The target was a peptidase M15C domain-containing protein from Campylobacterales, possibly a single domain of it: MIERKSWHQGCPVELENLRYIRLKHHNFYRSEKMGEIIVHKDVADEVVEIFRELYEIRYPIRQMRLISDFLGSDWQSIEADNTSAFNCRKTSTKTGKWSQHAFGKAIDINPIENPFVFKTGRIAHIESYKYKKRIHKNNSFTDRSMLLKEDEVVQIFEKYGWKWGGDFTQYKDYQHFSK

The starting design was a 69-residue minibinder: MKKKEKPAALIIEVTWDGKNDNIEVRFSLIGEDGRVVASETFTYSPSDRISFRRFFRRSSRRFRRLLRR

The predicted pose of the binder on its target:
């Protein structure tokens, strides 16, 4: 599971401090799926509660699979619209700085509908440009998956002390929650 | 004398398959060699009148108690 495929020697969190969680979620196709995510032990309890509350309000998640299903590639995971958490990677090999996801306390939700937006307004994944304007227009699954500040989903994460990337000032990371 | 296994991971699997309102929580302690050292399953029912968070904490304590035996 999380042994050699999602974790390796040299990650900033020891394997014993990670927790593998399987949770039911609504998808974009009127059905329910079992999702998988790995998080730090210190947030495992609240992550279970957060996703159960998301399920109770019927928040749609396209898919939730381990980053190893995408060969450890953040790009491929985003391209597949995958909700993810633990990813043992650096933001830049030049600086050696670890991604927040490498600590098991960051979660990306429906990344195509909730893009990272550079300060310039650029979005790396072309499919996400239709979601650049942050307004709910209808009740489709993709529309309901957009995270806006006033949405109950964002309030649920914030109730447990998680910070939303839509509140960042230098850029917007609408998919991102971190603790 | 039994051989000491150092835990490498605690796996918590929460399963809600939609057939009823019950939620299964499986705790599995994985050793450094990747083998399951200990495993227990606890079932949460929404009718139990306790929160899932309280159930989860109680189940975690019970699992740890079993590991000390």
């Amino acid at each position: 599971m999380i042994e050699r495929k999602s974790w390796h020697q040299g990650c900033p969190v020891e394997l014993e401090n990670l927790r593998y969680i399987r949770l039911k979620h609504h998808n974009f196709y009127r059905s329910e799926k079992m999702g998988e995510i790995i998080v730090h032990k210190d947030v495992a309890d609240e992550v279970v509660e957060i996703f159960r509350e998301l399920y109770e309000i019927r928040y749609p998640i396209r898919q939730m699979r381990l980053i190893s299903d995408f060969l450890g590639s953040d790009w491929q995971s985003i391209e597949a619209d995958n909700t993810s958490a633990f990813n043992c990677r650096k933001t830049s090999t030049k600086t050696g700085k670890w991604s927040q996801h490498a600590f098991g306390k960051a979660i990306d939700i429906n990344p195509i509908e909730n893009p990272f937006v550079f300060k310039t307004g650029r979005i790396a994944h072309i499919e996400s440009y239709k979601y650049k304007k942050r307004i709910h227009k209808n009740n489709s699954f993709t529309d309901r998956s957009m995270l806006l500040k006033e949405d109950e989903v964002v309030q649920i994460f914030e109730k447990y002390g998680w910070k939303w990337g839509g509140d960042f000032t230098q850029y917007k990371d609408y998919q991102h929650f971190s603790k | 004398m039994k051989k000491k296994e150092k835990p490498a991971a605690l796996i918590i699997e929460v399963t809600w398959d939609g057939k009823n309102d019950n939620i299964e929580v499986r705790f599995s302690l994985i050793g450094e060699d990747g083998r399951v050292v200990a495993s227990e399953t606890f079932t949460y029912s929404p009718s139990d009148r306790i929160s899932f968070r309280r159930f989860f904490r109680r189940s975690s304590r019970r699992f740890r108690r079993l590991l000390r035996r």

The site comprised a target strand (L18 to K24), a helical face running from A44 to Y55, and the N-terminus. The binder's first strand paired with the target strand through backbone hydrogen bonds from I12 to target Y20 and from V14 to target R22. Binder W16 lay against target K24 and Y55, and binder V14 and F52 against target V48. All structures and binding outcomes described here were computed, and none was measured.

L10→F altered a first-strand residue that had no stable contact with the target. The mutant's predicted grip was tighter than that of the starting design. The pose shifted: F10 rested against target R19 and formed a backbone hydrogen bond with target Y20, while binder I12 gained contacts with target I21 and R22. The ring may have favored a more extensive strand pairing. This mutant became the incumbent.

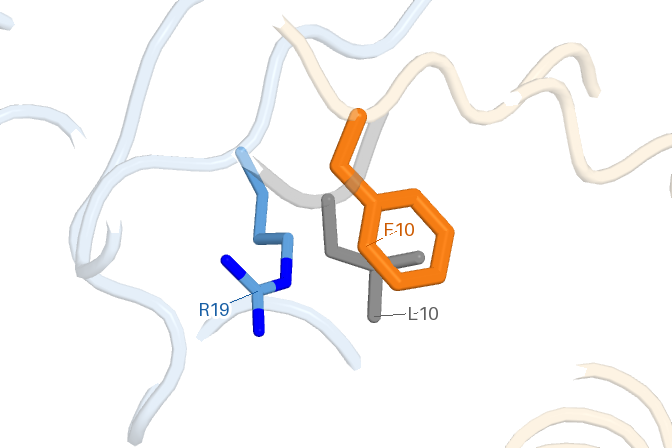
L10→F beside target R19, with the old side chain in gray, the new one in orange and target residues in blue. Each close-up shows one of several predicted models, with close polar atoms joined by dashes; the description keeps to bonds found in a majority of the models.

I11→V shortened the next side chain along, which lay against target Y20. The computed outcome was essentially no change, and the incumbent stayed. Valine kept the contact, suggesting that isoleucine's extra carbon contributed little.

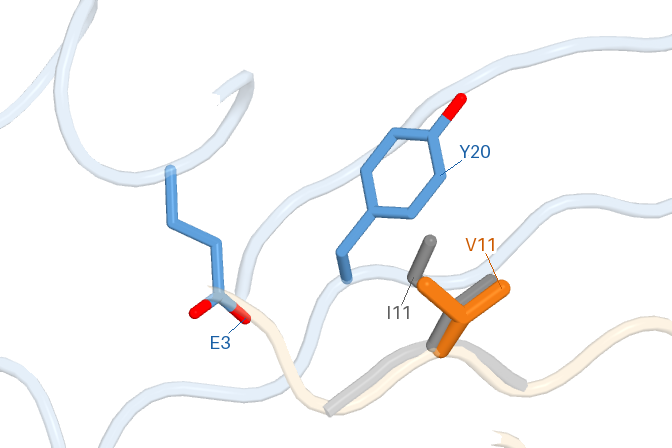
I11→V with target E3 and Y20.

F10→L + I12→L changed two strand residues, both backbone-bonded to target Y20, whose side chains touched target R19 and I21, respectively. Together they lowered predicted affinity and were not kept. No reliable pose emerged. Removal of the ring or loss of β-branching, which favors extended strands, could have been responsible.

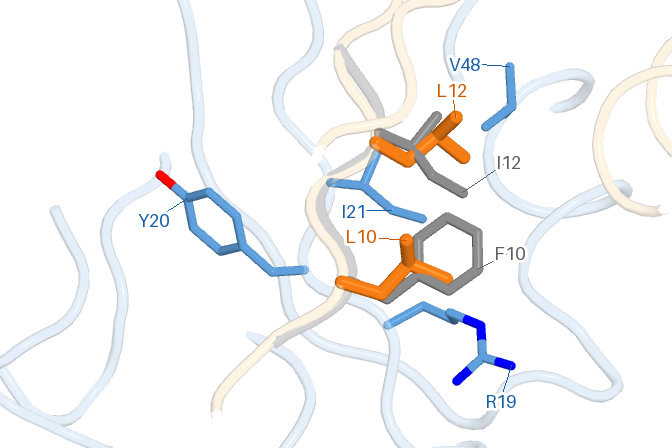
F10→L + I12→L with target R19, Y20 and I21.

I12→A trimmed the residue that touched target I21 and paired with the backbone of target Y20 and R22. The modelled grip was looser, and the incumbent stood. The complex could not be placed with confidence. Alanine retains the same backbone groups, so isoleucine's nonpolar bulk or strand preference probably mattered.

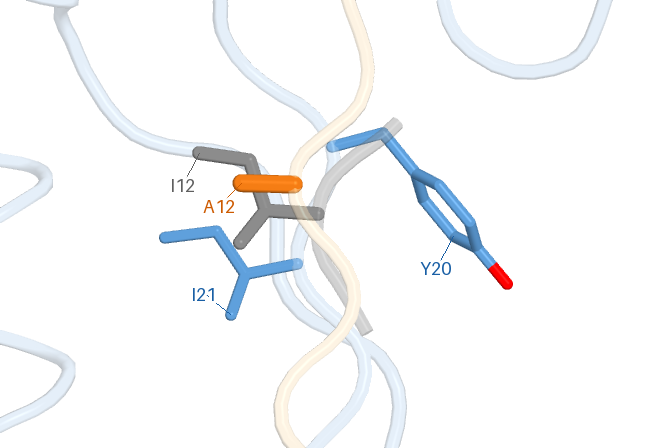
I12→A with target Y20 and I21.

In the binder helix, R57→Q removed a charge that formed a salt bridge with target D45. Predicted binding was about the same, and arginine was retained. Glutamine only grazed D45, so the bridge seemed dispensable in this background.

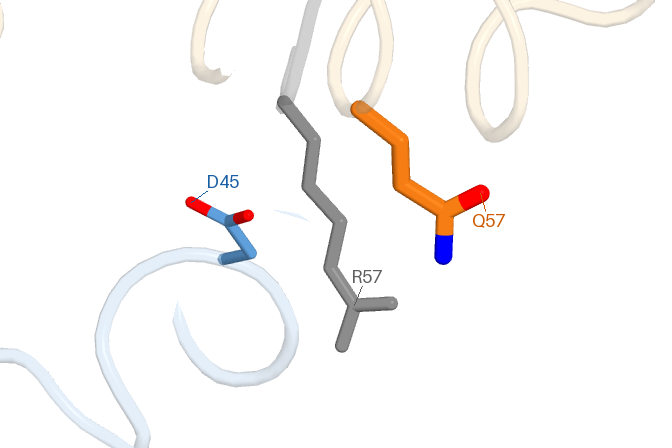
R57→Q with target D45.

A9→E put an acid in place of a small strand residue touching target E3. It left computed affinity roughly unchanged and was not adopted. The glutamate lay against target M1, and binder W16 lost a backbone hydrogen bond to target K24. This end of the strand apparently had room for a longer side chain.

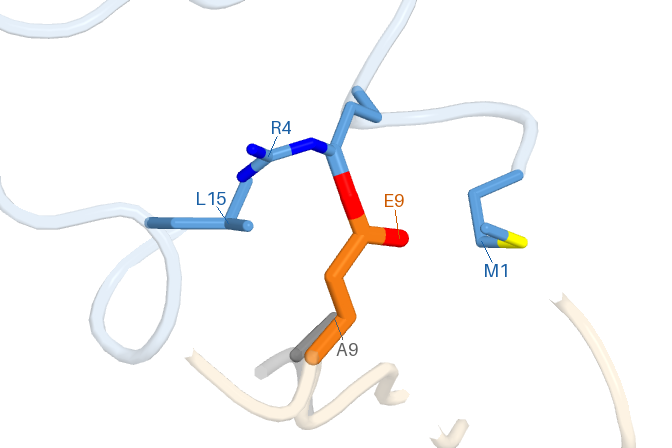
A9→E with target M1, R4 and L15, the old binder superposed on the new pose.

I12→N placed a polar amide at the position adjoining target I21. The predicted grip was far looser than the incumbent's, and the mutation was discarded. There was no dependable pose. Asparagine is a poor strand former and a poor partner for a nonpolar surface, and the result, like those with alanine and leucine, suggested a need for a β-branched hydrophobic residue.

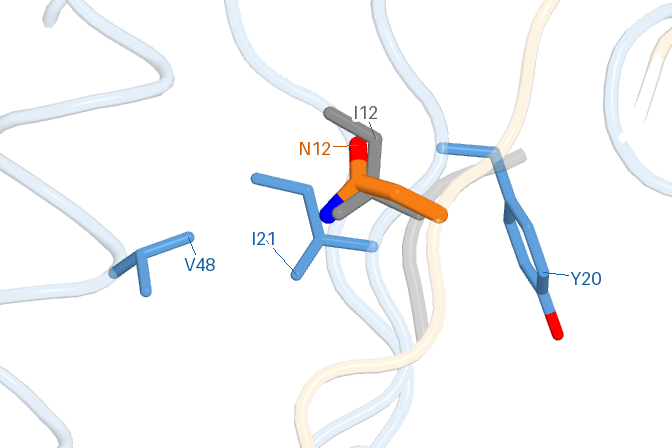
I12→N, superposed on the incumbent's pose, with target Y20, I21 and V48.

On the binder's second strand, I23→T replaced a side chain resting against target R52. The outcome was an improvement in predicted binding. Threonine hydrogen-bonded to R52, probably suiting the charged arginine better while preserving β-branching. Binder W16 also gained a hydrogen bond to the backbone of target K24, and binder R57 moved its salt bridge from target D45 to E49. This mutant became the incumbent.

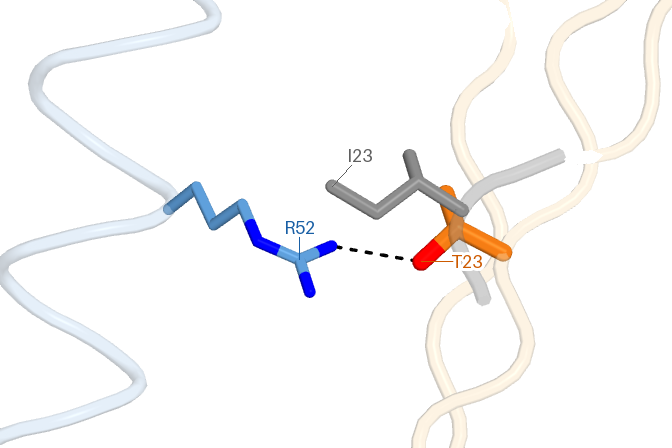
I23→T with target R52.

E13→Q + R57→E altered two salt-bridging residues, the first paired with target R22 and the second with target E49. The combination sharply lowered modelled affinity and was set aside. The pose shifted and both bridges disappeared: Q13 lay against target Y20 and R22, and E57 found no lasting partner. Neutralizing position 13 and bringing an acid toward the acidic target helix were both plausible causes, but they could not be separated.

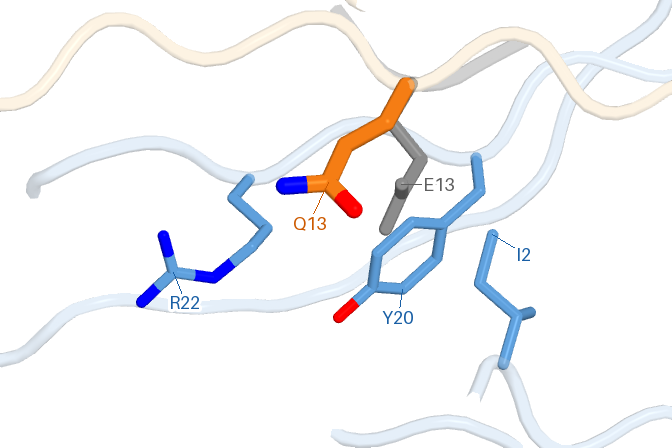
E13→Q with target I2, Y20 and R22, the old binder superposed on the new pose.

E13→G + F52→L removed the acid facing target R22 and the helix ring lying against target V48 and R52. This mutant's computed grip was much looser, so the incumbent remained. No trustworthy pose was obtained. Glycine may have loosened the strand as well as deleting its charge, and leucine may have covered the target helix less well; neither was tested alone.

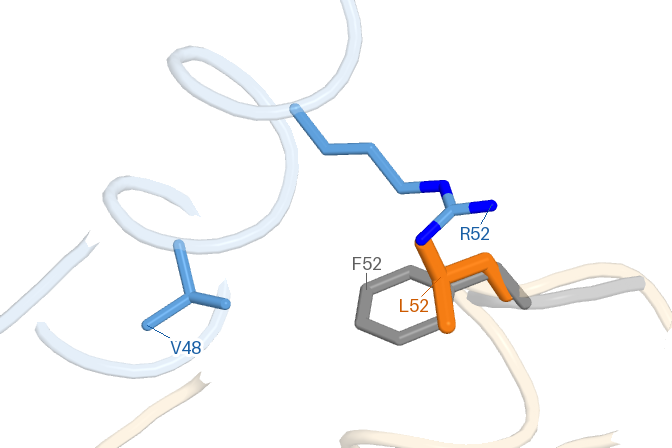
F52→L, superposed on the incumbent's pose, with target V48 and R52.

F52→Q alone exchanged that ring on target V48 and R52 for a polar side chain. Predicted binding declined steeply, and phenylalanine was kept. Glutamine still touched target R52 but no longer V48. The links from binder T23 to target R52 and from binder R57 to target E49 also vanished, suggesting that the ring's hydrophobic contact helped position neighboring polar groups.

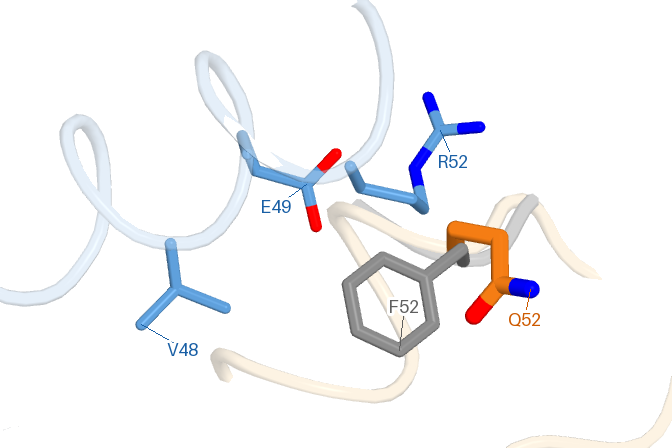
F52→Q with target V48, E49 and R52.

I11→F enlarged the strand residue lying against target Y20. It greatly reduced expected affinity and was not carried forward. The ring still touched Y20, yet binder T23 lost its hydrogen bond to target R52 and binder R57 its bridge to target E49. The local contact did not explain this, although the tolerance of valine hinted that compact, β-branched residues seated the strand better.

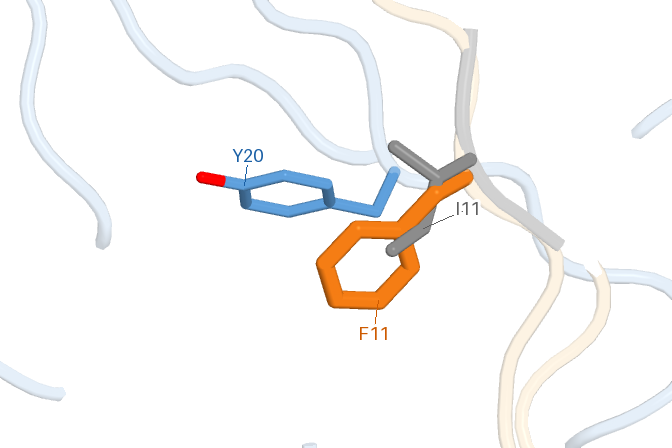
I11→F with target Y20.

E13→D shortened the acid that lay along target R22 and formed a salt bridge with it. The predicted grip was tighter, and the mutant became the incumbent. Aspartate kept the bridge, while binder I12 gained contact with target R19 and binder R53 bridged to target D45, although a few contacts were lost elsewhere. The shorter side chain may have held the same charge pair with less flexibility.

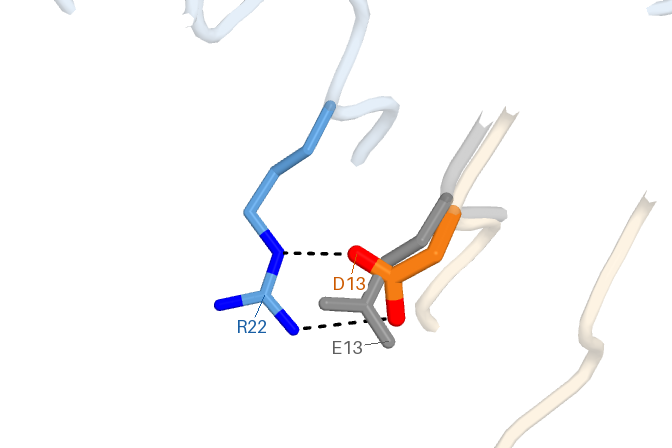
E13→D with target R22.

W16→F reduced a loop residue nestled among target L23, K24, F51, R52 and Y55. The modelled outcome was a decline in binding, and tryptophan stayed. Phenylalanine reached K24, R52 and Y55 but lost L23, F51 and the backbone hydrogen bond to K24. The larger indole probably filled this recess between strand and helix more completely.

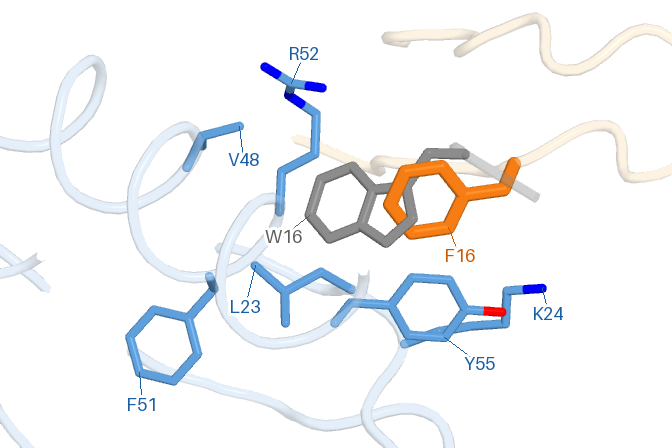
W16→F with target L23, K24, F51, R52 and Y55.

A9→S + I30→V changed an alanine now touching target I2 and a second-strand residue with no persistent target contact. The pair lowered predicted affinity and was dropped. S9 hydrogen-bonded to target E3, V30 remained out of contact, and binder E32 gained a salt bridge with target R4. These added contacts did not account for the decline, which could not be assigned to either mutation.

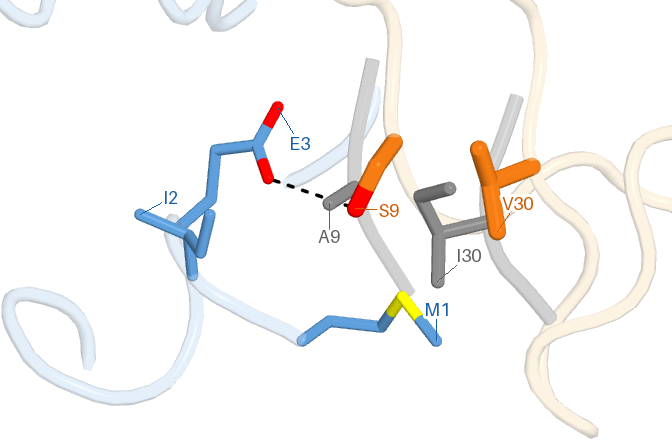
A9→S + I30→V with target M1, I2 and E3.

F10→L + S60→D replaced the ring on target R19 and a helix serine that had no regular partner on the target. The mutant's computed grip was tighter, and both mutations entered the incumbent. L10 only brushed target E3 and Y20, but D60 formed a salt bridge with target R19, and binder R57 hydrogen-bonded to the backbone of target D42. The acid may have taken over the ring's role at R19, since leucine had fared worse in earlier backgrounds, but S60→D was not tested by itself.

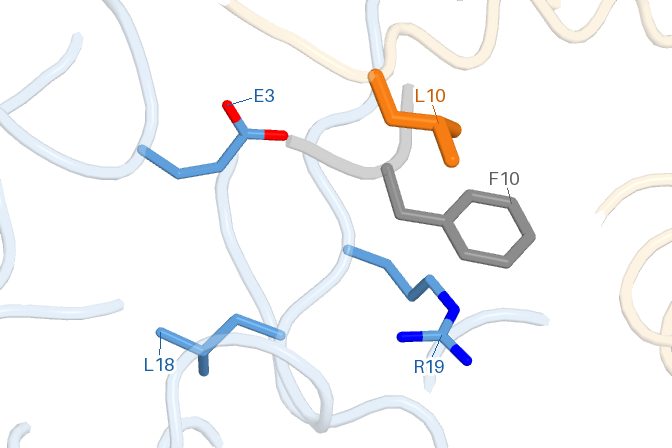
F10→L with target E3, L18 and R19.

A9→T introduced a β-branched hydroxyl side chain where alanine touched target I2. There was no appreciable change in predicted binding, and alanine was retained. Threonine lay against target Y20 instead, apparently trading one peripheral contact for another.

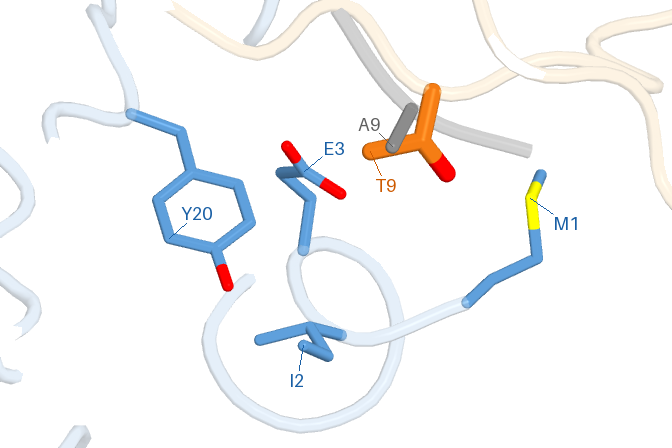
A9→T with target M1, I2, E3 and Y20.

S47→G removed a side chain from the loop preceding the binder helix, where serine made no sustained target contact. It strongly lowered modelled affinity and was rejected. Glycine made no contact either, but the pose shifted and binder R57 lost its hydrogen bond to target D42. The effect was presumably indirect, perhaps through a more flexible loop that positioned the helix less well.

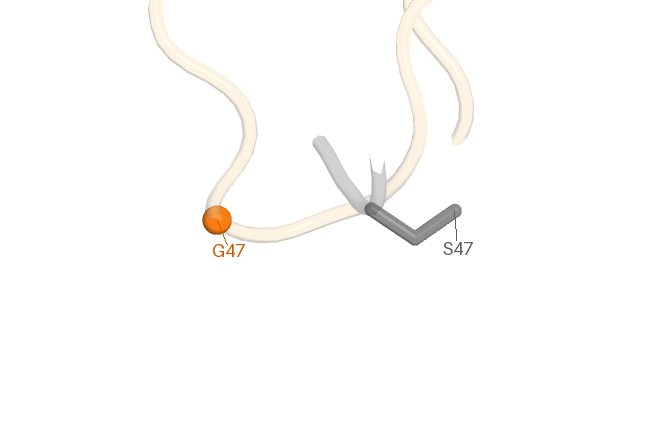
S47→G, with the old binder superposed on the new pose and no target residue close enough to be drawn.

The best design was the incumbent produced by F10→L + S60→D. With position 10 back to leucine, it differed from the start by E13→D + I23→T + S60→D. Its predicted binding was far better than at the start, and its interface was modelled with confidence. Its sequence was: MKKKEKPAALIIDVTWDGKNDNTEVRFSLIGEDGRVVASETFTYSPSDRISFRRFFRRSDRRFRRLLRR

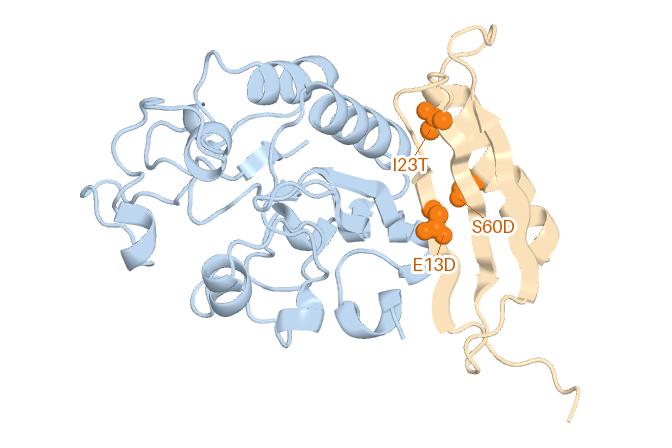
The final complex, with the target in pale blue, the binder in pale orange and side chains that differ from the start as orange spheres.

Overall, the predictions favored a binder strand paired with target Y20 and R22, carrying isoleucine at position 12 against target R19 and I21, isoleucine or valine at 11, and V14 against target V48. They favored large aromatic residues on the target helix, with binder W16 reaching target F51 and Y55 and binder F52 covering target V48. Acids suited the arginines of the target strand, with binder D13 facing R22 and, on less direct evidence, D60 facing R19, while binder R53 and R57 met target D45. Threonine was preferred to isoleucine at binder position 23, although its hydrogen bond was not evident in the final model.

The predictions disfavored a small or polar residue at binder position 12, phenylalanine at 11, a smaller ring at 16, glutamine at 52 and glycine at 47, even though that loop position did not touch the target. Both mutants lacking an acid at 13 also fared poorly, but each carried a second mutation.